Q: The target is a DUF4286 family protein from Pseudomonas: MARSRYLVFSNPVPGREAEFDAWYDRRHLKDVLATPGFVAAQRFRSAAGEGPDGTRYLAMYEVVGRDPVAALKRLRAKVDSAALLISPALDLGSVSASLWLPASEP

The starting binder is a nanobody: QVQLQESGGGLVQPGGSLRLSCAASGSFKSIAGMGWYRQPPGKQREWVATINPYGEEAYADSVKGRFAISRDNAKNTVYLQMNDLKPEDTAVYYCNALKSAHPSWGQGTQVTVSS

A model of the two together, with the target as the first chain:
Amino acid sequence: MARSRYLVFSNPVPGREAEFDAWYDRRHLKDVLATPGFVAAQRFRSAAGEGPDGTRYLAMYEVVGRDPVAALKRLRAKVDSAALLISPALDLGSVSASLWLPASEP
Amino acid sequence: QVQLQESGGGLVQPGGSLRLSCAASGSFKSIAGMGWYRQPPGKQREWVATINPYGEEAYADSVKGRFAISRDNAKNTVYLQMNDLKPEDTAVYYCNALKSAHPSWGQGTQVTVSS
């Protein structure tokens, strides 16, 4: 069963990189993974600041199930209701997120 | 779709004050986080301040102690109180919010600080 990927590129606000990492690692990944359909996460740094619009950080989530779009809608409902704690260290204007569906079988 | 509208800009002398407003339109009841950004003439947009629904605030070093962000959840509005304004604060000010996967930018509100 091929897994979809939800990719979230972002930056911390200047000078709050440690707070951003701590919030992401200690709280945010776990909160996202509590959403049905989201089963794994890993964070990455860009080798050369080459993410969209120069973003330096990526959170990659694996999404399972027959309807990954529905899983994303469940996550978005948490964001839209302020049910997720979002650190003020996140640069909101830097966020670029997209869902990627399998194009081939594993 | 939620739309954000900035207002409250203007021309002010150094040392003066302005209060900017960012009102959300649509059937939106709460916002996970809101922030203010600014774009000085000929420069890239830079972060100014952020507030989340739990009242946690963060400020850029250049404005800390002079600017105060606040939110009115009943009106879906975020404010930026700008005191002791300096010519370096001259910029178009934008608000943004974490609302869906791709935040969008409004037209902004011009703040000009000159003698």

Where do they meet?

A: The nanobody's CDR loops and nearby framework cover the target's helical Arg76, Val79 and Asp80, and the stretch from Ala82 to Gly93. Numbering is sequential along each chain, not by an antibody scheme. The structures, and every verdict on whether binding rises, falls or holds, are computed rather than measured.

Q: The first step is M34V, in CDR1. Would it outcompete the starting design?

A: Plausibly not; they are predicted to be evenly matched. Either side chain only grazes the target's Leu92. The starting design remains the parent, the best so far, on which each step builds.

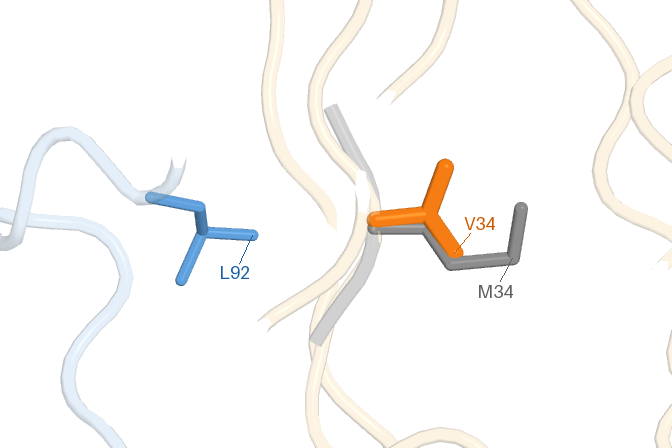
M34V beside target Leu92, with the old side chain gray, the new one orange and target residues blue. Only one of the repeated predictions is pictured each time, with dashes for its possible hydrogen bonds; the discussion ignores those that don't recur across predictions.

Q: Is the G35T variant, also in CDR1, a stronger binder?

A: No, it is predicted to be far weaker and is dropped. Binder Gly35 lies just against target Leu92, and with threonine no reliable complex emerges. There may be no room for a branched side chain.

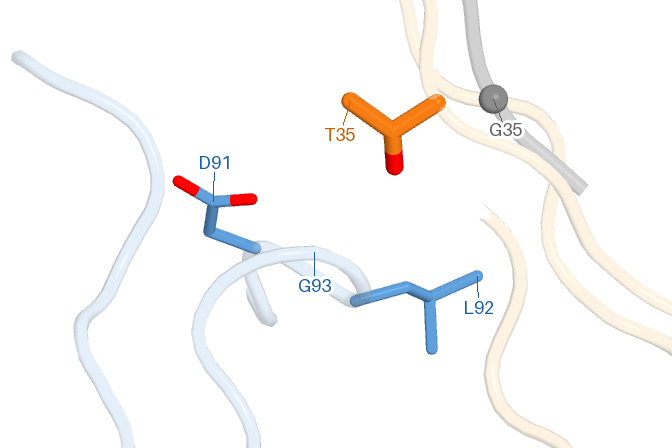
G35T with target Asp91, Leu92 and Gly93.

Q: Does L98R, in CDR3, weaken the interaction?

A: Yes, severely in the prediction, so Leu98 stays. This binder leucine rests against target Val79 and Ile86, while the arginine variant cannot be placed convincingly. Burying a charge among these hydrocarbons is probably costly.

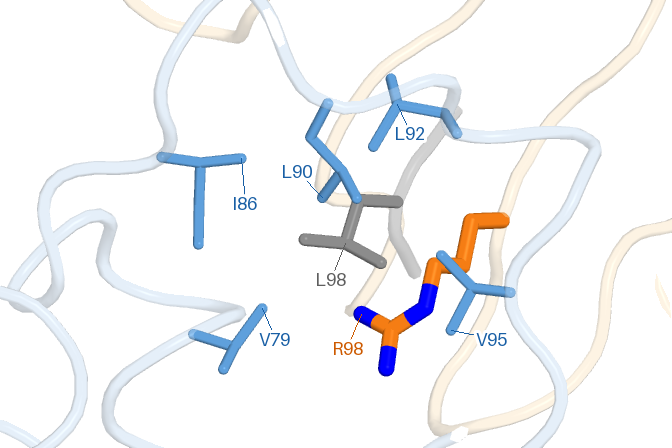
L98R amid target Val79, Ile86 and Leu92.

Q: Is binding diminished with N52M, in CDR2?

A: Yes, predicted binding is greatly diminished, and the parent stands. Binder Asn52 hydrogen-bonds to the backbone of target Ile86. The longer, nonpolar methionine leaves the docking uncertain, perhaps because it cannot fit so close to that backbone.

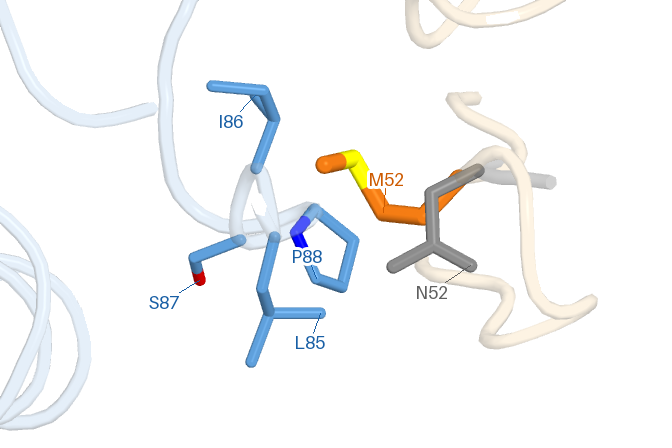
N52M, overlaid on the parent's pose, near target Ile86 and Pro88.

Q: Does E57T, in CDR2, bind more tightly than the parent?

A: Yes, much more tightly by prediction, and it becomes the parent. Glutamate skims target Pro88, and threonine skims Pro88 and Arg16, which hardly explains the gain. Elsewhere, binder Ser30 meets target Asp80, binder Thr50 and Leu98 reach target Leu92, and Leu98 leaves Val79 and Ile86. The nanobody may be seating itself differently.

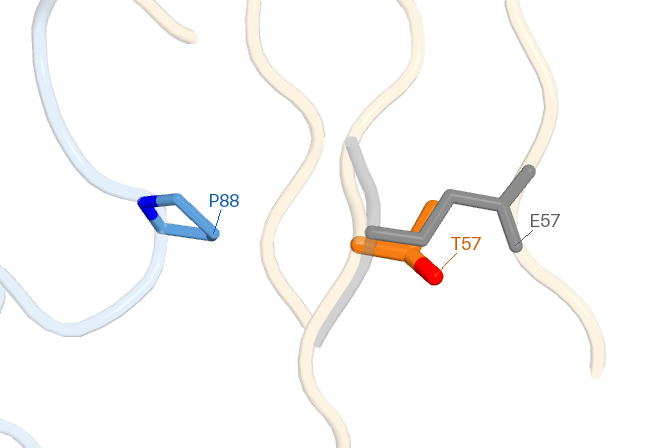
E57T beside target Pro88.

Q: Would A101Y, in CDR3, outcompete this parent?

A: Yes, it is expected to, and it is carried forward. Alanine hardly reaches the target, whereas tyrosine nestles among the target's Tyr6, Val8, Leu75, Val79 and Val95 and hydrogen-bonds to its His28. The ring seems to fill a hydrophobic pocket while the hydroxyl finds a polar partner. Binder Lys99 and Ser100 also engage target Asp80, though Ser30 lets go.

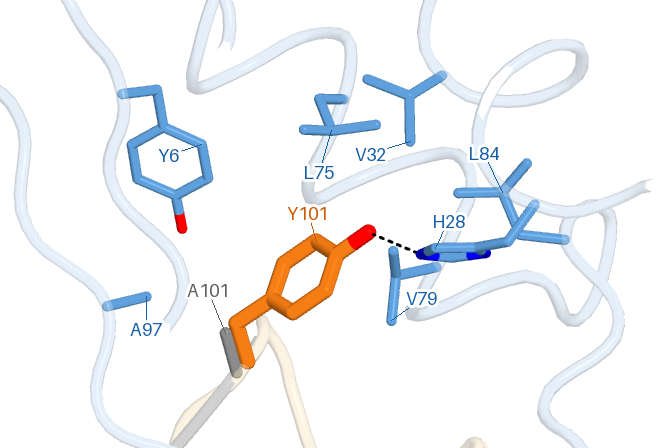
A101Y among target Tyr6, His28, Leu75 and Val79.

Q: Is Y54E, in CDR2, a stronger binder?

A: No, it is modelled to bind about as well and is not kept. Binder Tyr54 hydrogen-bonds to the backbone of target Ala82 and leans on Leu85. Glutamate only brushes Leu85, so those contacts appear dispensable.

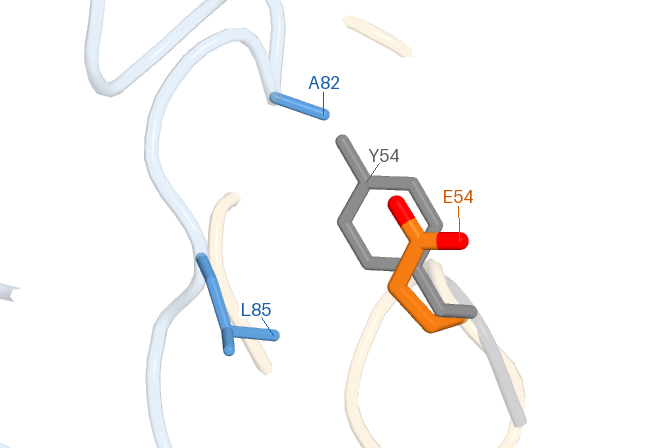
Y54E near target Ala82 and Leu85.

Q: Does A32P, in CDR1, weaken the interaction?

A: No, the predicted interaction is essentially unaffected, and the parent stays. Proline, like alanine, offers a compact nonpolar surface to target Val79 and Ile86. The salt bridge from binder Lys99 to target Asp80 disappears without a net penalty.

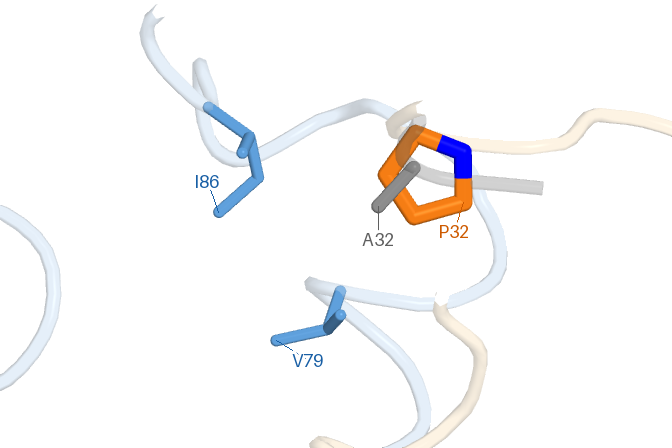
A32P against target Val79 and Ile86.

Q: Back in CDR2, is binding diminished with N52T?

A: No, it is computed to be undiminished, though the parent is retained. Threonine trades the hydrogen bond to target Ile86 for contact with Pro88. That bond therefore looks optional, and methionine's trouble was more likely its length.

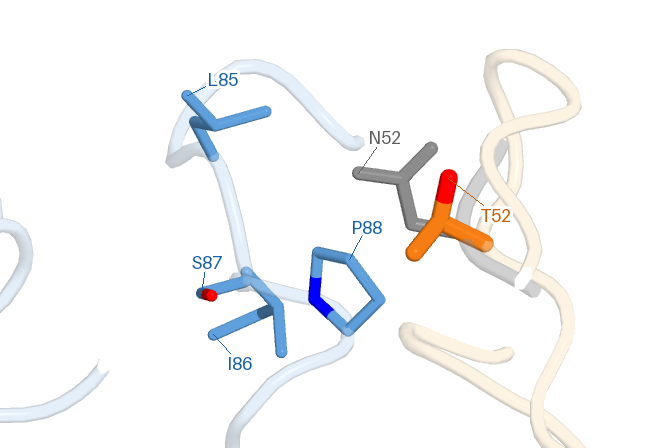
N52T near target Ile86 and Pro88.

Q: Does T50D, also in CDR2, bind more tightly?

A: No, predicted binding is far weaker, and it is discarded. Binder Thr50 sits against target Pro88 and Leu92; aspartate yields no dependable arrangement. A carboxylate there would presumably shed water without finding a partner.

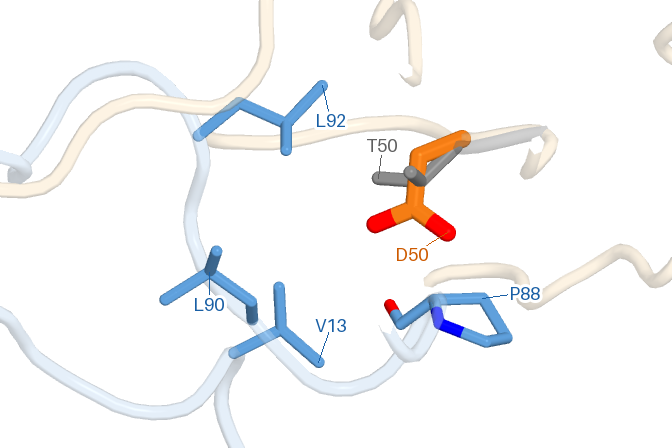
T50D, overlaid on the parent's pose, near target Pro88 and Leu92.

Q: Would A32N/G33A, in CDR1, outcompete the parent?

A: Yes, plausibly it would on these predictions, and it is the new parent. Binder Asn32 keeps alanine's contact with target Ile86 and hydrogen-bonds to the backbone of Val79, Ser81 and Leu84. Binder Ala33 puts a methyl against target Ile86 and Leu92, where glycine only skimmed Leu92. Either substitution could help, but neither is tested alone.

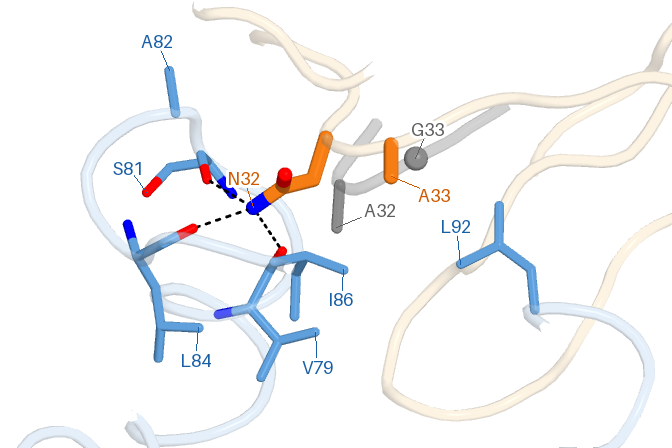
A32N/G33A with target Val79, Ser81, Leu84, Ile86 and Leu92.

Q: Is T57V, in CDR2, a stronger binder?

A: No, it is expected to bind about as well, so Thr57 remains. Both similarly shaped residues just graze target Arg16 and Pro88, suggesting that threonine's hydroxyl is not behind the earlier gain.

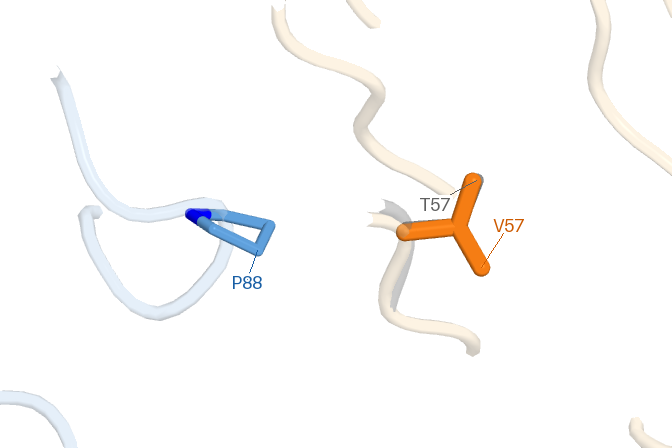
T57V beside target Pro88.

Q: Does T50V, in the same loop, weaken the interaction?

A: No, the modelled interaction is essentially unaffected, and the parent is unchanged. Valine preserves the contacts with target Pro88 and Leu92. Given the aspartate result, a compact, uncharged side chain seems to be what counts.

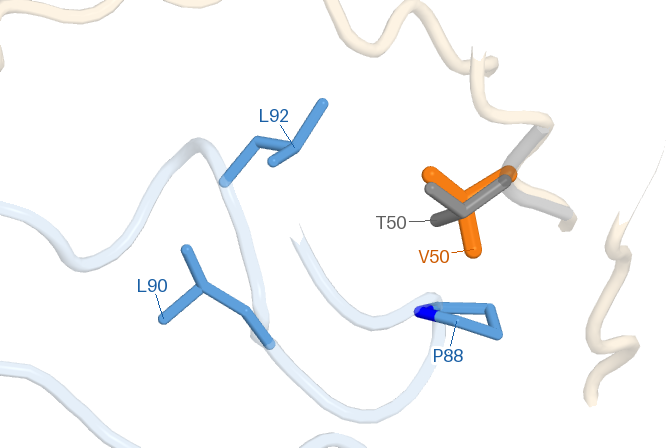
T50V against target Pro88 and Leu92.

Q: Is binding diminished with A33I/Y54H, spanning CDR1 and CDR2?

A: No, it is predicted to hold level, and neither is adopted. Binder Ile33 meets target Ile86 and Leu92 as alanine does, while binder Leu98 loses Leu92. Binder His54 retains the bond to target Ala82 but gives up Leu85. Opposing effects could be cancelling.

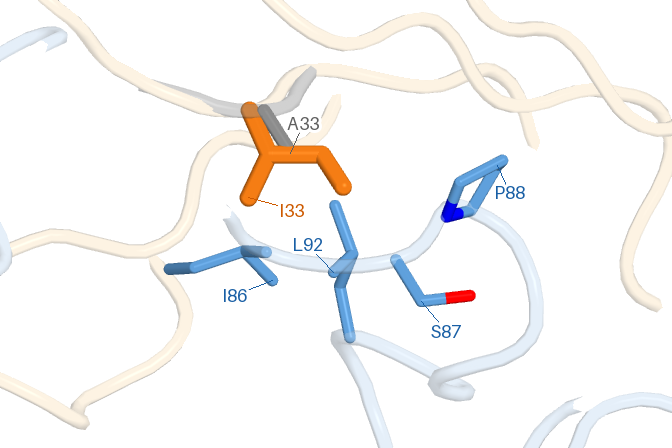
The A33I substitution near target Ile86 and Leu92.

Q: Does Y54E bind more tightly when made on the current parent?

A: No, computed binding is again essentially unchanged, so Tyr54 stays. Glutamate now lies against target Leu85 but still lacks the bond to Ala82. This binder position appears permissive.

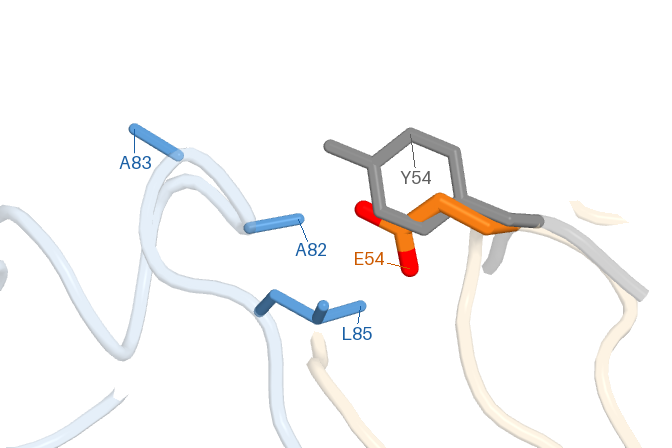
Y54E near target Ala82 and Leu85.

Q: Would S30G/N96K, in CDR1 and CDR3, outcompete the parent?

A: No, it is predicted to lose and is set aside. Glycine forfeits binder Ser30's hydrogen bond to the backbone of target Asp80. Binder Lys96 presses on target Leu92 and Gly93, which asparagine only brushes, and binder Tyr37 and Pro103 lose packing nearby. A looser loop or a crowding charge could be responsible; the pair cannot be separated.

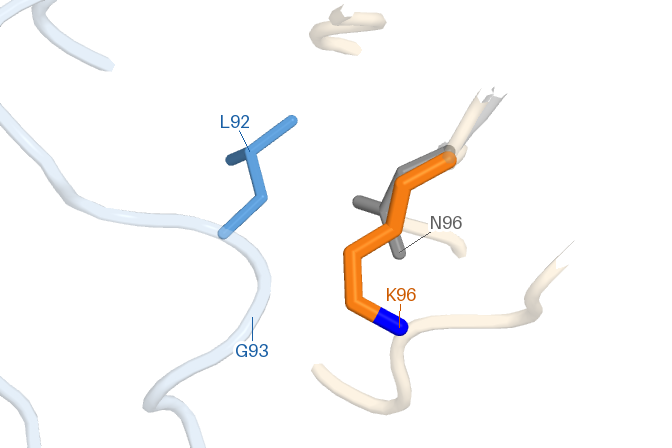
The N96K substitution beside target Leu92 and Gly93.

Q: Is A33F/Y101D, also in CDR1 and CDR3, a stronger binder?

A: No, it is modelled as weaker, and the parent stands. Binder Asp101 gains a salt bridge to target Arg76 and a hydrogen bond to Tyr6, but abandons His28 and most of the hydrophobic pocket. Binder Phe33 extends to target Val79, while neighbouring Asn32 loses its bonds to target Ser81 and Leu84 and gains one to Asp80. Emptying the pocket is a likely cost, though phenylalanine's bulk may contribute.

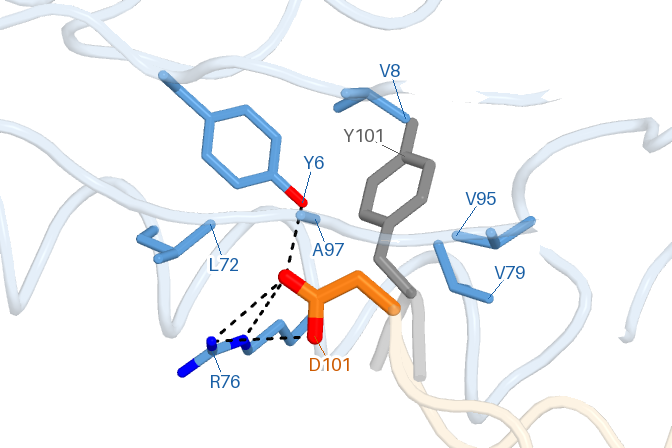
The Y101D substitution among target Tyr6, Arg76, Val79 and Ala97.

Q: Does H102E, in CDR3, weaken the interaction?

A: No, the prediction is essentially unaffected, and His102 is kept. This binder histidine hydrogen-bonds to target Arg76. Glutamate makes no lasting contact despite its complementary charge, so the position seems to add little.

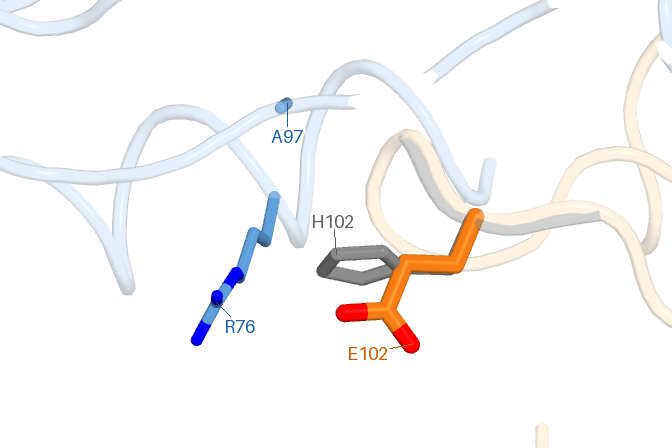
H102E near target Arg76 and Ala97.

Q: Which design is best overall?

A: The one carrying A32N/G33A/E57T/A101Y, predicted to bind far better than the start, with a confidently modelled interface.

Its sequence is: QVQLQESGGGLVQPGGSLRLSCAASGSFKSINAMGWYRQPPGKQREWVATINPYGETAYADSVKGRFAISRDNAKNTVYLQMNDLKPEDTAVYYCNALKSYHPSWGQGTQVTVSS

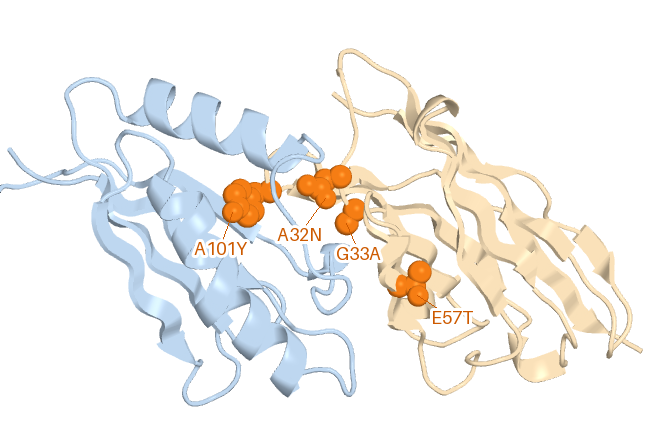
The final complex, with the target pale blue, the binder pale orange and side chains that differ from the start as orange spheres.

Q: What does this target want from a binder?

A: The predictions favor tyrosine at binder position 101, filling the hydrophobic pocket and bonding to target His28. They favor Asn32 and Ala33 as a pair, one bonding to target backbone and the other covering Ile86 and Leu92. That nonpolar stretch, including Pro88, also suits leucine at binder position 98, threonine or valine at 50, and a short residue at 52. At 57, threonine or valine is preferred to glutamate, for unclear reasons.

Binder Tyr37 and Trp47 meet target Asp91 and Pro14 respectively, but their importance is untested. Binder positions 34, 54 and 102 tolerate the substitutions tried. The predictions argue most strongly against aspartate at 50, arginine at 98, methionine at 52 and threonine at 35, and also disfavor S30G/N96K and A33F/Y101D. Overall, they favor keeping charge off the target's hydrophobic surface and saving bulk for its pocket.